# A nanobody against a RelE/ParE family toxin

Our target is a type II toxin-antitoxin system RelE/ParE family toxin from Alicyclobacillaceae.

Target sequence: MREGGSSYDIVLYEDDRGNSEIADFLAQVAEDAAAGKKDAVTLKKQIDLNLELLKQAGTRIGKPYVDHIDGPIWELRPGRYRVLFVGWNGSHFVLLHHFMKSTQKTPRREIEKAKREYSQWVKSHGQ

Starting nanobody, numbered sequentially: QVQLQESGGGLVQAGGSLRLSCAASGNEYLLNRMGWYRQAPGKEREFVAAIFRTGTTYYADSVKGRFTISRDNAKNTVYLQMNSLKPEDTAVYYCASGGRRYWGQGTQVTVSS

Predicted starting complex, target first:
Amino acid sequence: MREGGSSYDIVLYEDDRGNSEIADFLAQVAEDAAAGKKDAVTLKKQIDLNLELLKQAGTRIGKPYVDHIDGPIWELRPGRYRVLFVGWNGSHFVLLHHFMKSTQKTPRREIEKAKREYSQWVKSHGQ
Amino acid sequence: QVQLQESGGGLVQAGGSLRLSCAASGNEYLLNRMGWYRQAPGKEREFVAAIFRTGTTYYADSVKGRFTISRDNAKNTVYLQMNSLKPEDTAVYYCASGGRRYWGQGTQVTVSS
């Protein structure tokens, strides 16, 4: 049982039809890692570490694991991928979607997508 | 992939209760959000209730106060306790995971007046 304060739960964003690009991505990485694909094994370890750190300490874990992007939007940094996420209701983080890193800066289209996803999440689930 | 199997449907008189179960297997990320939908004859499938692994729940307005969704993460099983049943609750109830992506085969609930 968690004793107030620093523990967080992770939930996964779903659109209004219940599709979750982030759940599909995470599931595929796990399946590829179980099949012994070396890149996926490495990526899965990075994702698992990042998520465990996020659960235990939130965004205070800092670089190289997370980075602040814009307003409520944060970024996890597993390998060549990025996962945009937000805090929600004081005790959760919502993973929104992933993309593959192609530049130093997070592309504006990914930030705008995350803002739309967060807005939809709030309409569906409250603050 | 995901496999979902419902059980617990049946015939019940109005005002009665039933408890549905959904046994699930699959990747944990695909089972993060699970729920129930229902489909009456000639109608589209409609949302009933959902629950995250964290225990957070959501209900359609038509069932709030009468239905309770819960889950046992150790068993990968989701439950729908349906109380104060009405004839309009008659439908095939489907377990779903990933919102509306993975479905069980459905279990019939019939509420007689």

Nothing here is measured: every structure and every effect on binding is a computational prediction.

## 1. Y29T and G98I

We begin with Y29T in CDR1 and G98I in CDR3. The binder's Y29 rests against the target's L26, while G98 grazes target residues E14, G18 and N19.

Set against the incumbent, our best design so far, this mutant is predicted to underperform. It has no reliable pose. Threonine may lack the ring's reach, or isoleucine may crowd the target's loop; we cannot separate the two.

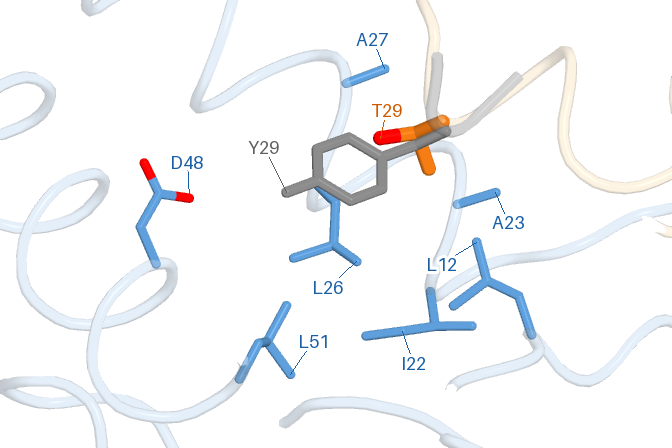
Y29T on the earlier pose near target L26 and A27, with the old side chain gray, the new one orange and target residues blue. The close-ups each come from a single predicted structure, whose polar contacts are dashed; a bond that most other predictions lack is treated as absent in the text.

## 2. G99H and R100E

Both replacements sit in CDR3. G99 hydrogen-bonds through its backbone to the target's E14 and G18, and R100 lies against the target's R17.

Predicted affinity is reduced, and the pose becomes uncertain. Histidine could obstruct the close backbone approach, and glutamate brings negative charge toward an already acidic loop.

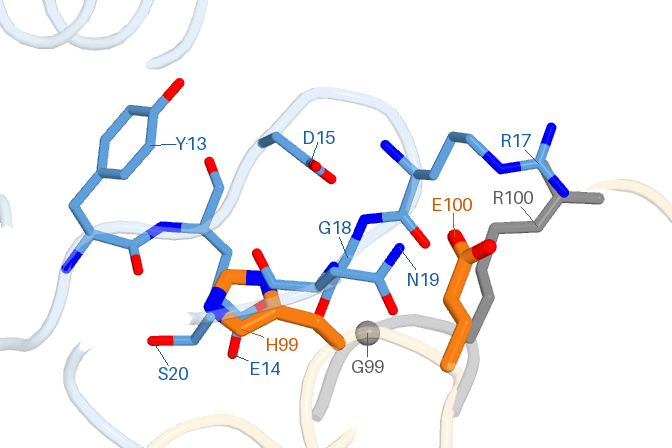
G99H and R100E on the earlier pose, beside target E14, R17 and G18.

## 3. T54Y and G99S

Now take T54Y with G99S. In CDR2, T54 touches the target's D9 and H92, while G99 makes those backbone hydrogen bonds.

With both in place, the binder is expected to hold the target more loosely. No convincing pose emerges. Tyrosine may be too bulky for these target strands, though serine could contribute.

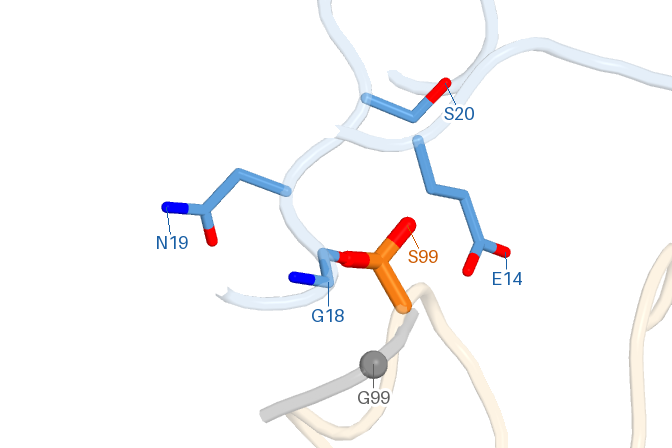
G99S beside target E14, G18, N19 and S20.

## 4. L30S and R33Y

In CDR1, L30 covers A23 and A27 on a target helix, and R33 forms a salt bridge with the target's E14. We try L30S and R33Y.

As I read the prediction, this is a large loss for binding. The mutant finds no dependable placement, plausibly because it gives up a hydrophobic contact and a charge pair together.

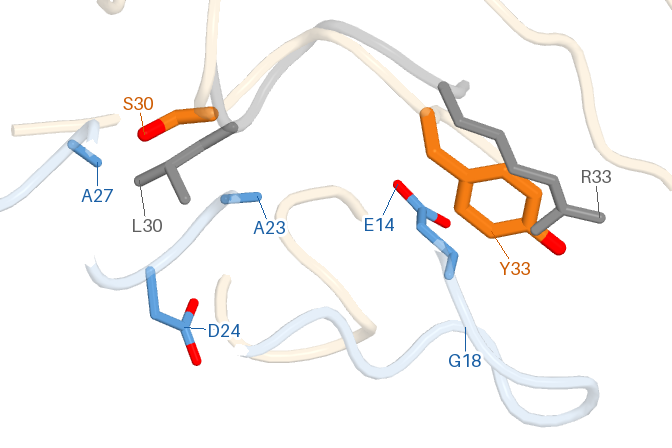
L30S and R33Y near target A23, A27 and E14.

## 5. N32Y and G99S

Here N32Y accompanies G99S. CDR1's N32 sits against the target's L12, and G99 is still bonded to the target's loop.

This pair is predicted to outperform the incumbent, and takes its place. Y32 keeps the L12 contact. S99 only brushes the target's G18, N19, S20 and D24, and the binder's R101 loses its salt bridge to D24. I suspect the ring covers leucine better than asparagine can, but neither replacement is tested alone.

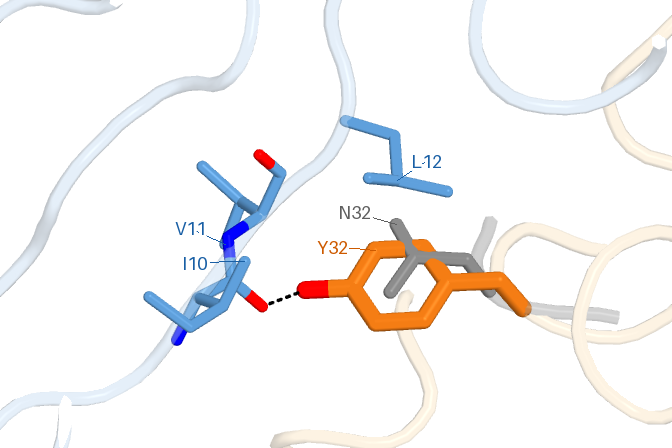
N32Y beside target I10, V11 and L12.

## 6. Y29I

The binder's Y29 now lies against the target's L26 and A27. We make Y29I by itself.

Computed affinity falls sharply, and no trustworthy pose remains. Hydrophobicity alone seems insufficient: this helix probably needs tyrosine's length, flat ring or hydroxyl.

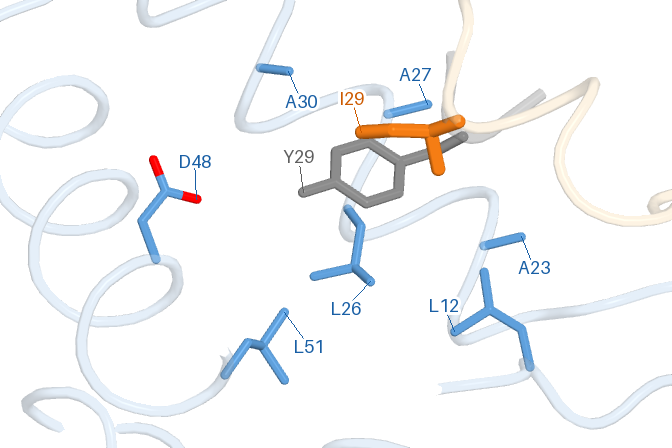
Y29I near target L26, A27, D48 and L51.

## 7. Y58E and S99D

Y58E and S99D introduce two acids. CDR2's Y58 skims the target's S124 and H125, while S99 lightly meets the target around G18 and D24.

So modified, the binder is predicted to bind far more loosely. Its placement is unresolved. Aspartate may be repelled by the target's E14 and D24, and glutamate may suit the neighborhood of target W88 poorly.

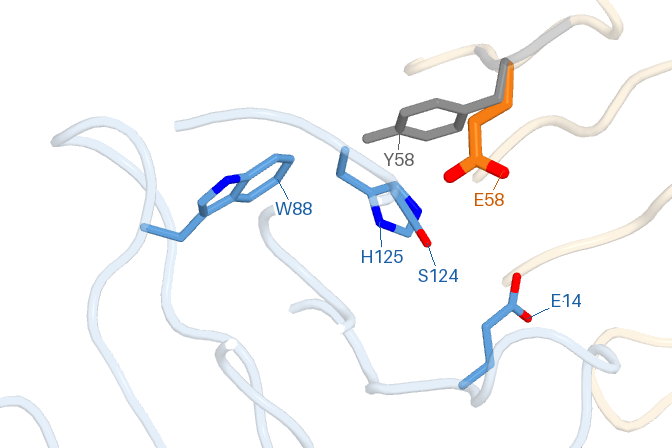
Y58E on the earlier pose, near target W88, S124 and H125.

## 8. R33Y

What about R33Y alone? In the incumbent, R33 has no persistent contact with the target.

To my eye, the prediction shows a loss for binding. The pose is different, and Y33 makes no lasting contact either. The contacts do not explain this one, although arginine's attraction to an acidic surface might matter.

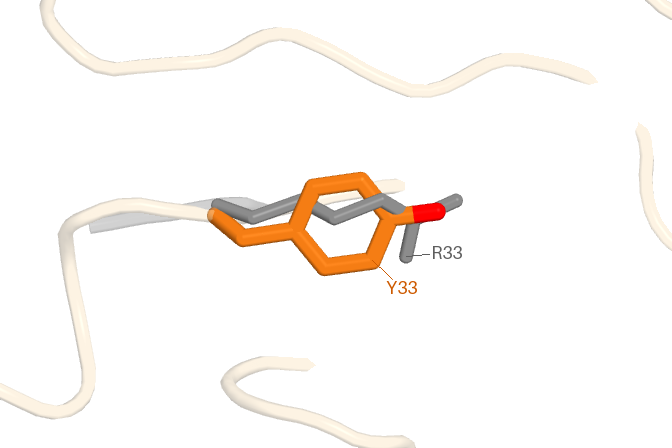
R33Y with the old binder laid onto the new pose, and no target residue close enough to draw.

## 9. Y58R

Y58R puts a positive charge where tyrosine skims the target's S124 and H125.

This mutant is predicted to underperform the incumbent by a wide margin, and it has no credible pose. With both charges faring badly here, I infer that the site prefers a neutral ring.

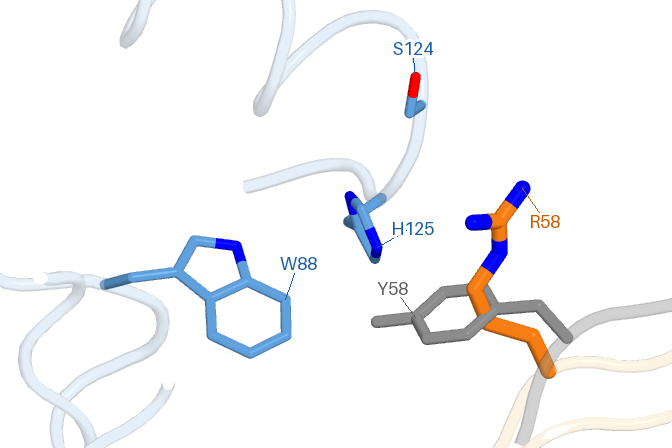
Y58R near target W88, S124 and H125.

## 10. R33Y and S99G

We combine R33Y with S99G, restoring the original glycine. R33 has no regular partner, and S99 grazes the target's G18, N19, S20 and D24.

Modelled affinity is reduced, with the pose left in doubt. Glycine does not rescue R33Y, which may account for the decline by itself.

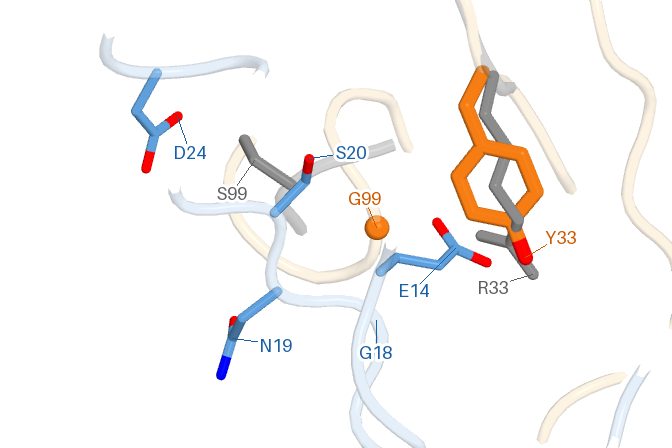
S99G and R33Y on the earlier pose, near target E14, G18 and D24.

## 11. Y32N and R33Y

This time R33Y comes with Y32N. Y32 leans on the target's L12, while R33 remains without a stable contact.

Carrying this pair, the binder is expected to bind much more loosely. We get no reliable pose. The drop is larger than for R33Y alone, suggesting that the ring at binder position 32 is useful.

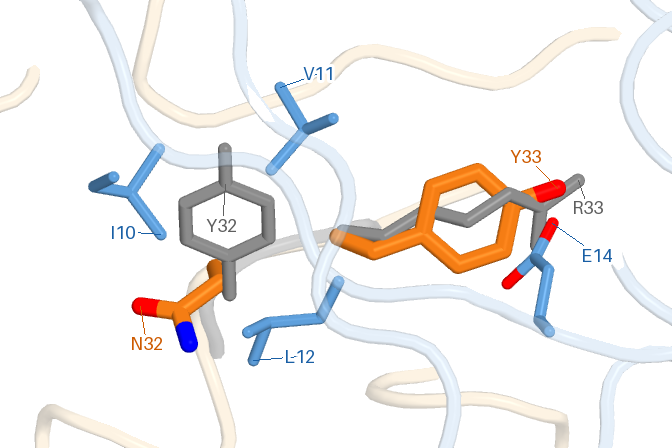
Y32N and R33Y on the earlier pose, near target V11, L12 and E14.

## 12. Y32T and R100T

Next come two threonines, Y32T and R100T. Y32 contacts the target's L12; R100 currently has no consistent partner.

I would call this a predicted loss for binding. The pose shifts: T32 hydrogen-bonds to the target's I10 backbone and touches I10 and V11, while T100 grazes target G18. The binder's E28 gains a salt bridge to target K55, F52 reaches target H125, and Y29 trades target L26 for L51. These new contacts apparently fail to repay what is given up, perhaps chiefly the ring.

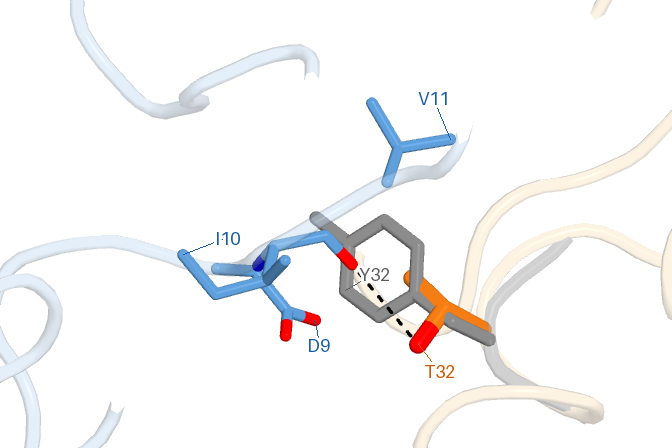
Y32T beside target D9, I10 and V11, with the old binder laid onto the new pose.

## 13. Y29G and R101T

Consider Y29G with R101T. Y29 covers the target's L26 and A27, and CDR3's R101 just reaches the target's D24.

The computed standing is far below the incumbent's, with no settled pose. Removing the ring is a likely cause, given Y29I, but losing a positive charge near D24 could add to it.

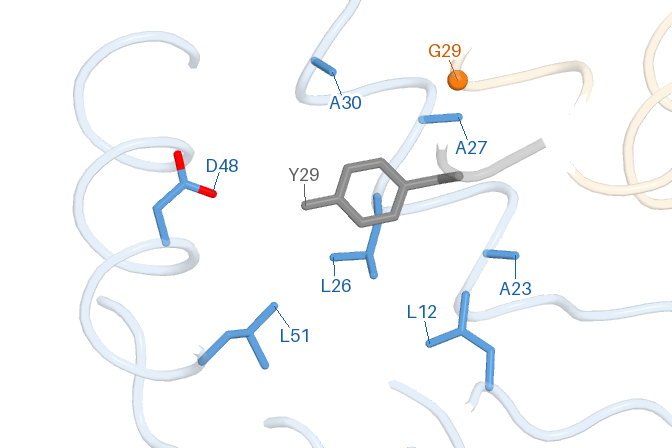
Y29G near target L26, A27 and L51.

## 14. T54G

T54G removes a CDR2 side chain that, in the incumbent, no longer holds any target residue.

Predicted affinity improves, giving us a new incumbent. The pose shifts and G54 just touches the target's D9. The binder's T56 now contacts and hydrogen-bonds to target H92, while R33 hydrogen-bonds to target H125. Glycine probably gives the loop room or flexibility to settle, which would also fit the result with T54Y.

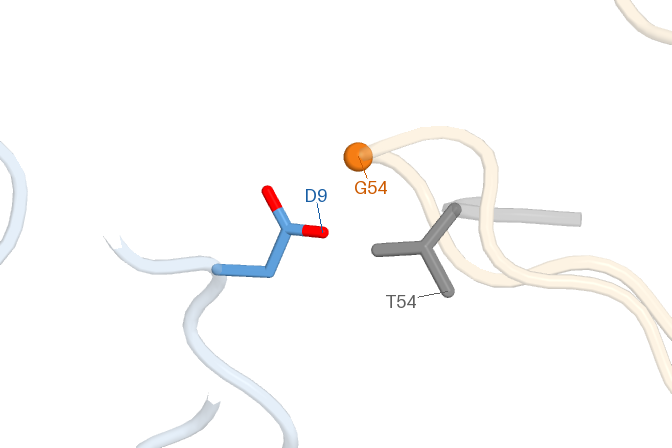
T54G beside target D9.

## 15. Y58F

The binder's Y58 now rests on the target's W88. Y58F removes only its hydroxyl.

With this replacement, the binder is predicted to bind more tightly, and we carry it forward. F58 contacts the target's W88, W121 and H125. Elsewhere, binder R33 exchanges its H125 bond for a salt bridge with target E14, E28 pairs with target K44, and Y29 reaches target A30. This aromatic cluster seems to prefer a ring with no polar group to bury.

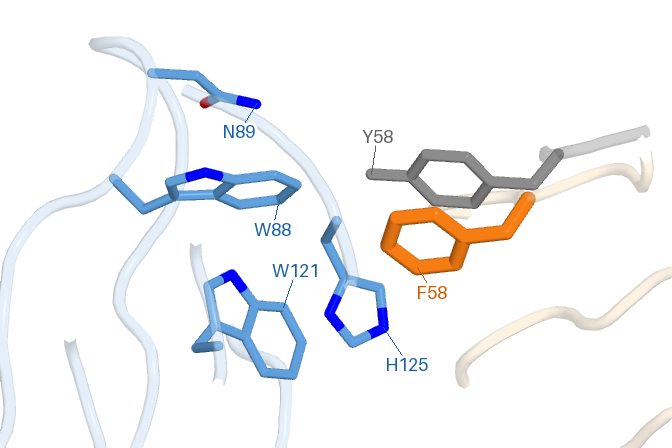
Y58F among target W88, W121 and H125.

## 16. G98A and R100E

Back in CDR3, we try G98A and R100E. G98 brushes the target's E14. R100 now lies along target R17 and hydrogen-bonds to the backbone of target D16 and R17.

On my reading, the computed result is a heavy loss for binding. Neither new residue keeps a lasting contact. Glutamate cannot donate arginine's side-chain hydrogen bonds, and alanine may distort the loop; either could be responsible.

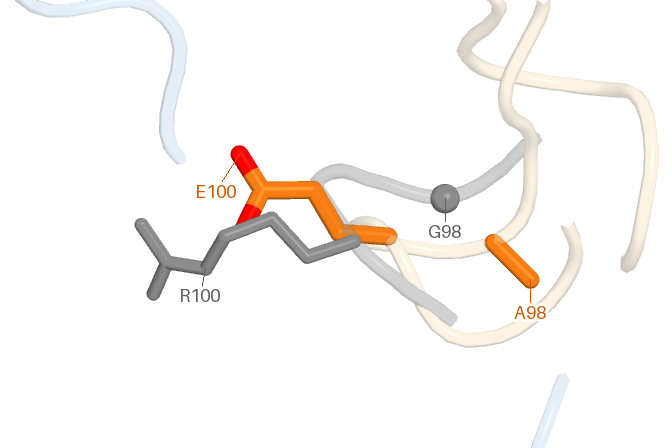
R100E and G98A with the old binder laid onto the new pose, and no target residue close enough to draw.

## 17. L30I and Y32W

In CDR1, we make L30I and Y32W. L30 touches the target's A27. Y32 lies against target I10 and L12 and hydrogen-bonds to the I10 backbone.

This mutant is predicted to outperform the incumbent, so we keep it. The pose shifts. I30 retains A27, while W32 keeps the backbone bond and contacts target I10, L26 and L51. The binder's N27 moves from target A27 to A30, losing a hydrogen bond, and Y29 leaves A27 and gains target K44. Binder E28 comes close to the like-charged target D48. The larger indole plausibly fills this hydrophobic patch better, though isoleucine may share the credit.

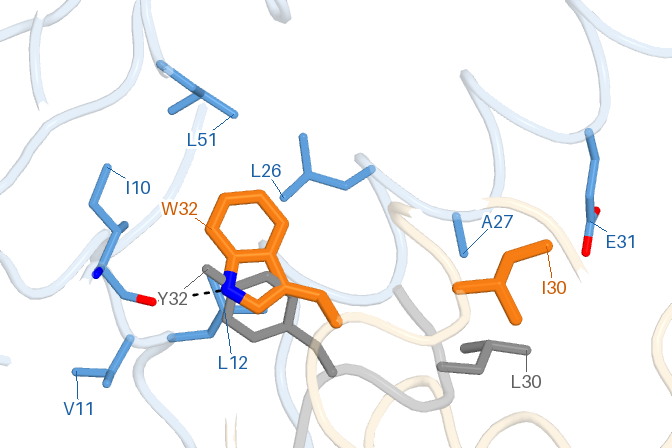
Y32W and L30I near target I10, L26, A27 and L51.

## What the predictions favor

That mutant is the best overall, carrying L30I, N32W, T54G, Y58F and G99S. Its predicted binding is far better than the start's, and its interface is modelled with confidence.

Final sequence: QVQLQESGGGLVQAGGSLRLSCAASGNEYILWRMGWYRQAPGKEREFVAAIFRGGTTFYADSVKGRFTISRDNAKNTVYLQMNSLKPEDTAVYYCASGSRRYWGQGTQVTVSS

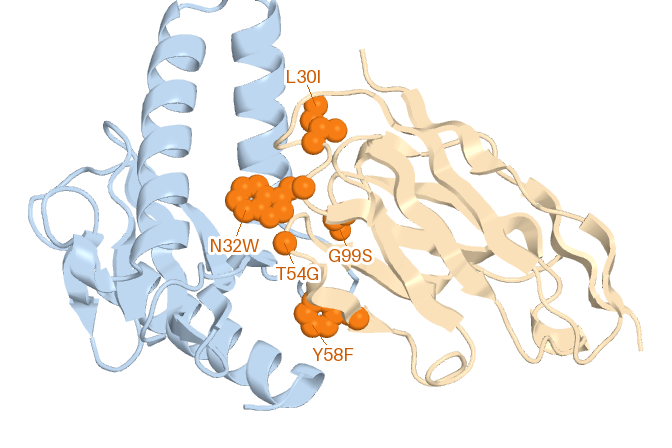
The final complex, with the target pale blue, the binder pale orange and side chains that differ from the start as orange spheres.

The predictions favor large aromatics on this target's hydrophobic surfaces. The binder's Y29 spans target L26, A30, K44, I47 and L51 and hydrogen-bonds to D48. W32 reaches both strand and helices, with a hydrophobic residue at position 30 covering target A27. In CDR2, F58 meets the target's aromatic cluster and F52 covers target V11 and L12. Glycine at 54 appears to let T56 bond to target D9 and H92.

Around these, the models favor positive charges and hydrogen-bond donors. The binder's R33 pairs with target E14, R101 pairs with target D24 and E31, and R100 rests on target G18. A small S99 bonds to E14 and the G18 backbone.

On the binder, they argue against shrinking 29 or 32, putting tyrosine at 33, or charging 58. Bulk at 54, side chains at 98 and acids at 99 or 100 also look unfavorable, although we see those only in paired replacements.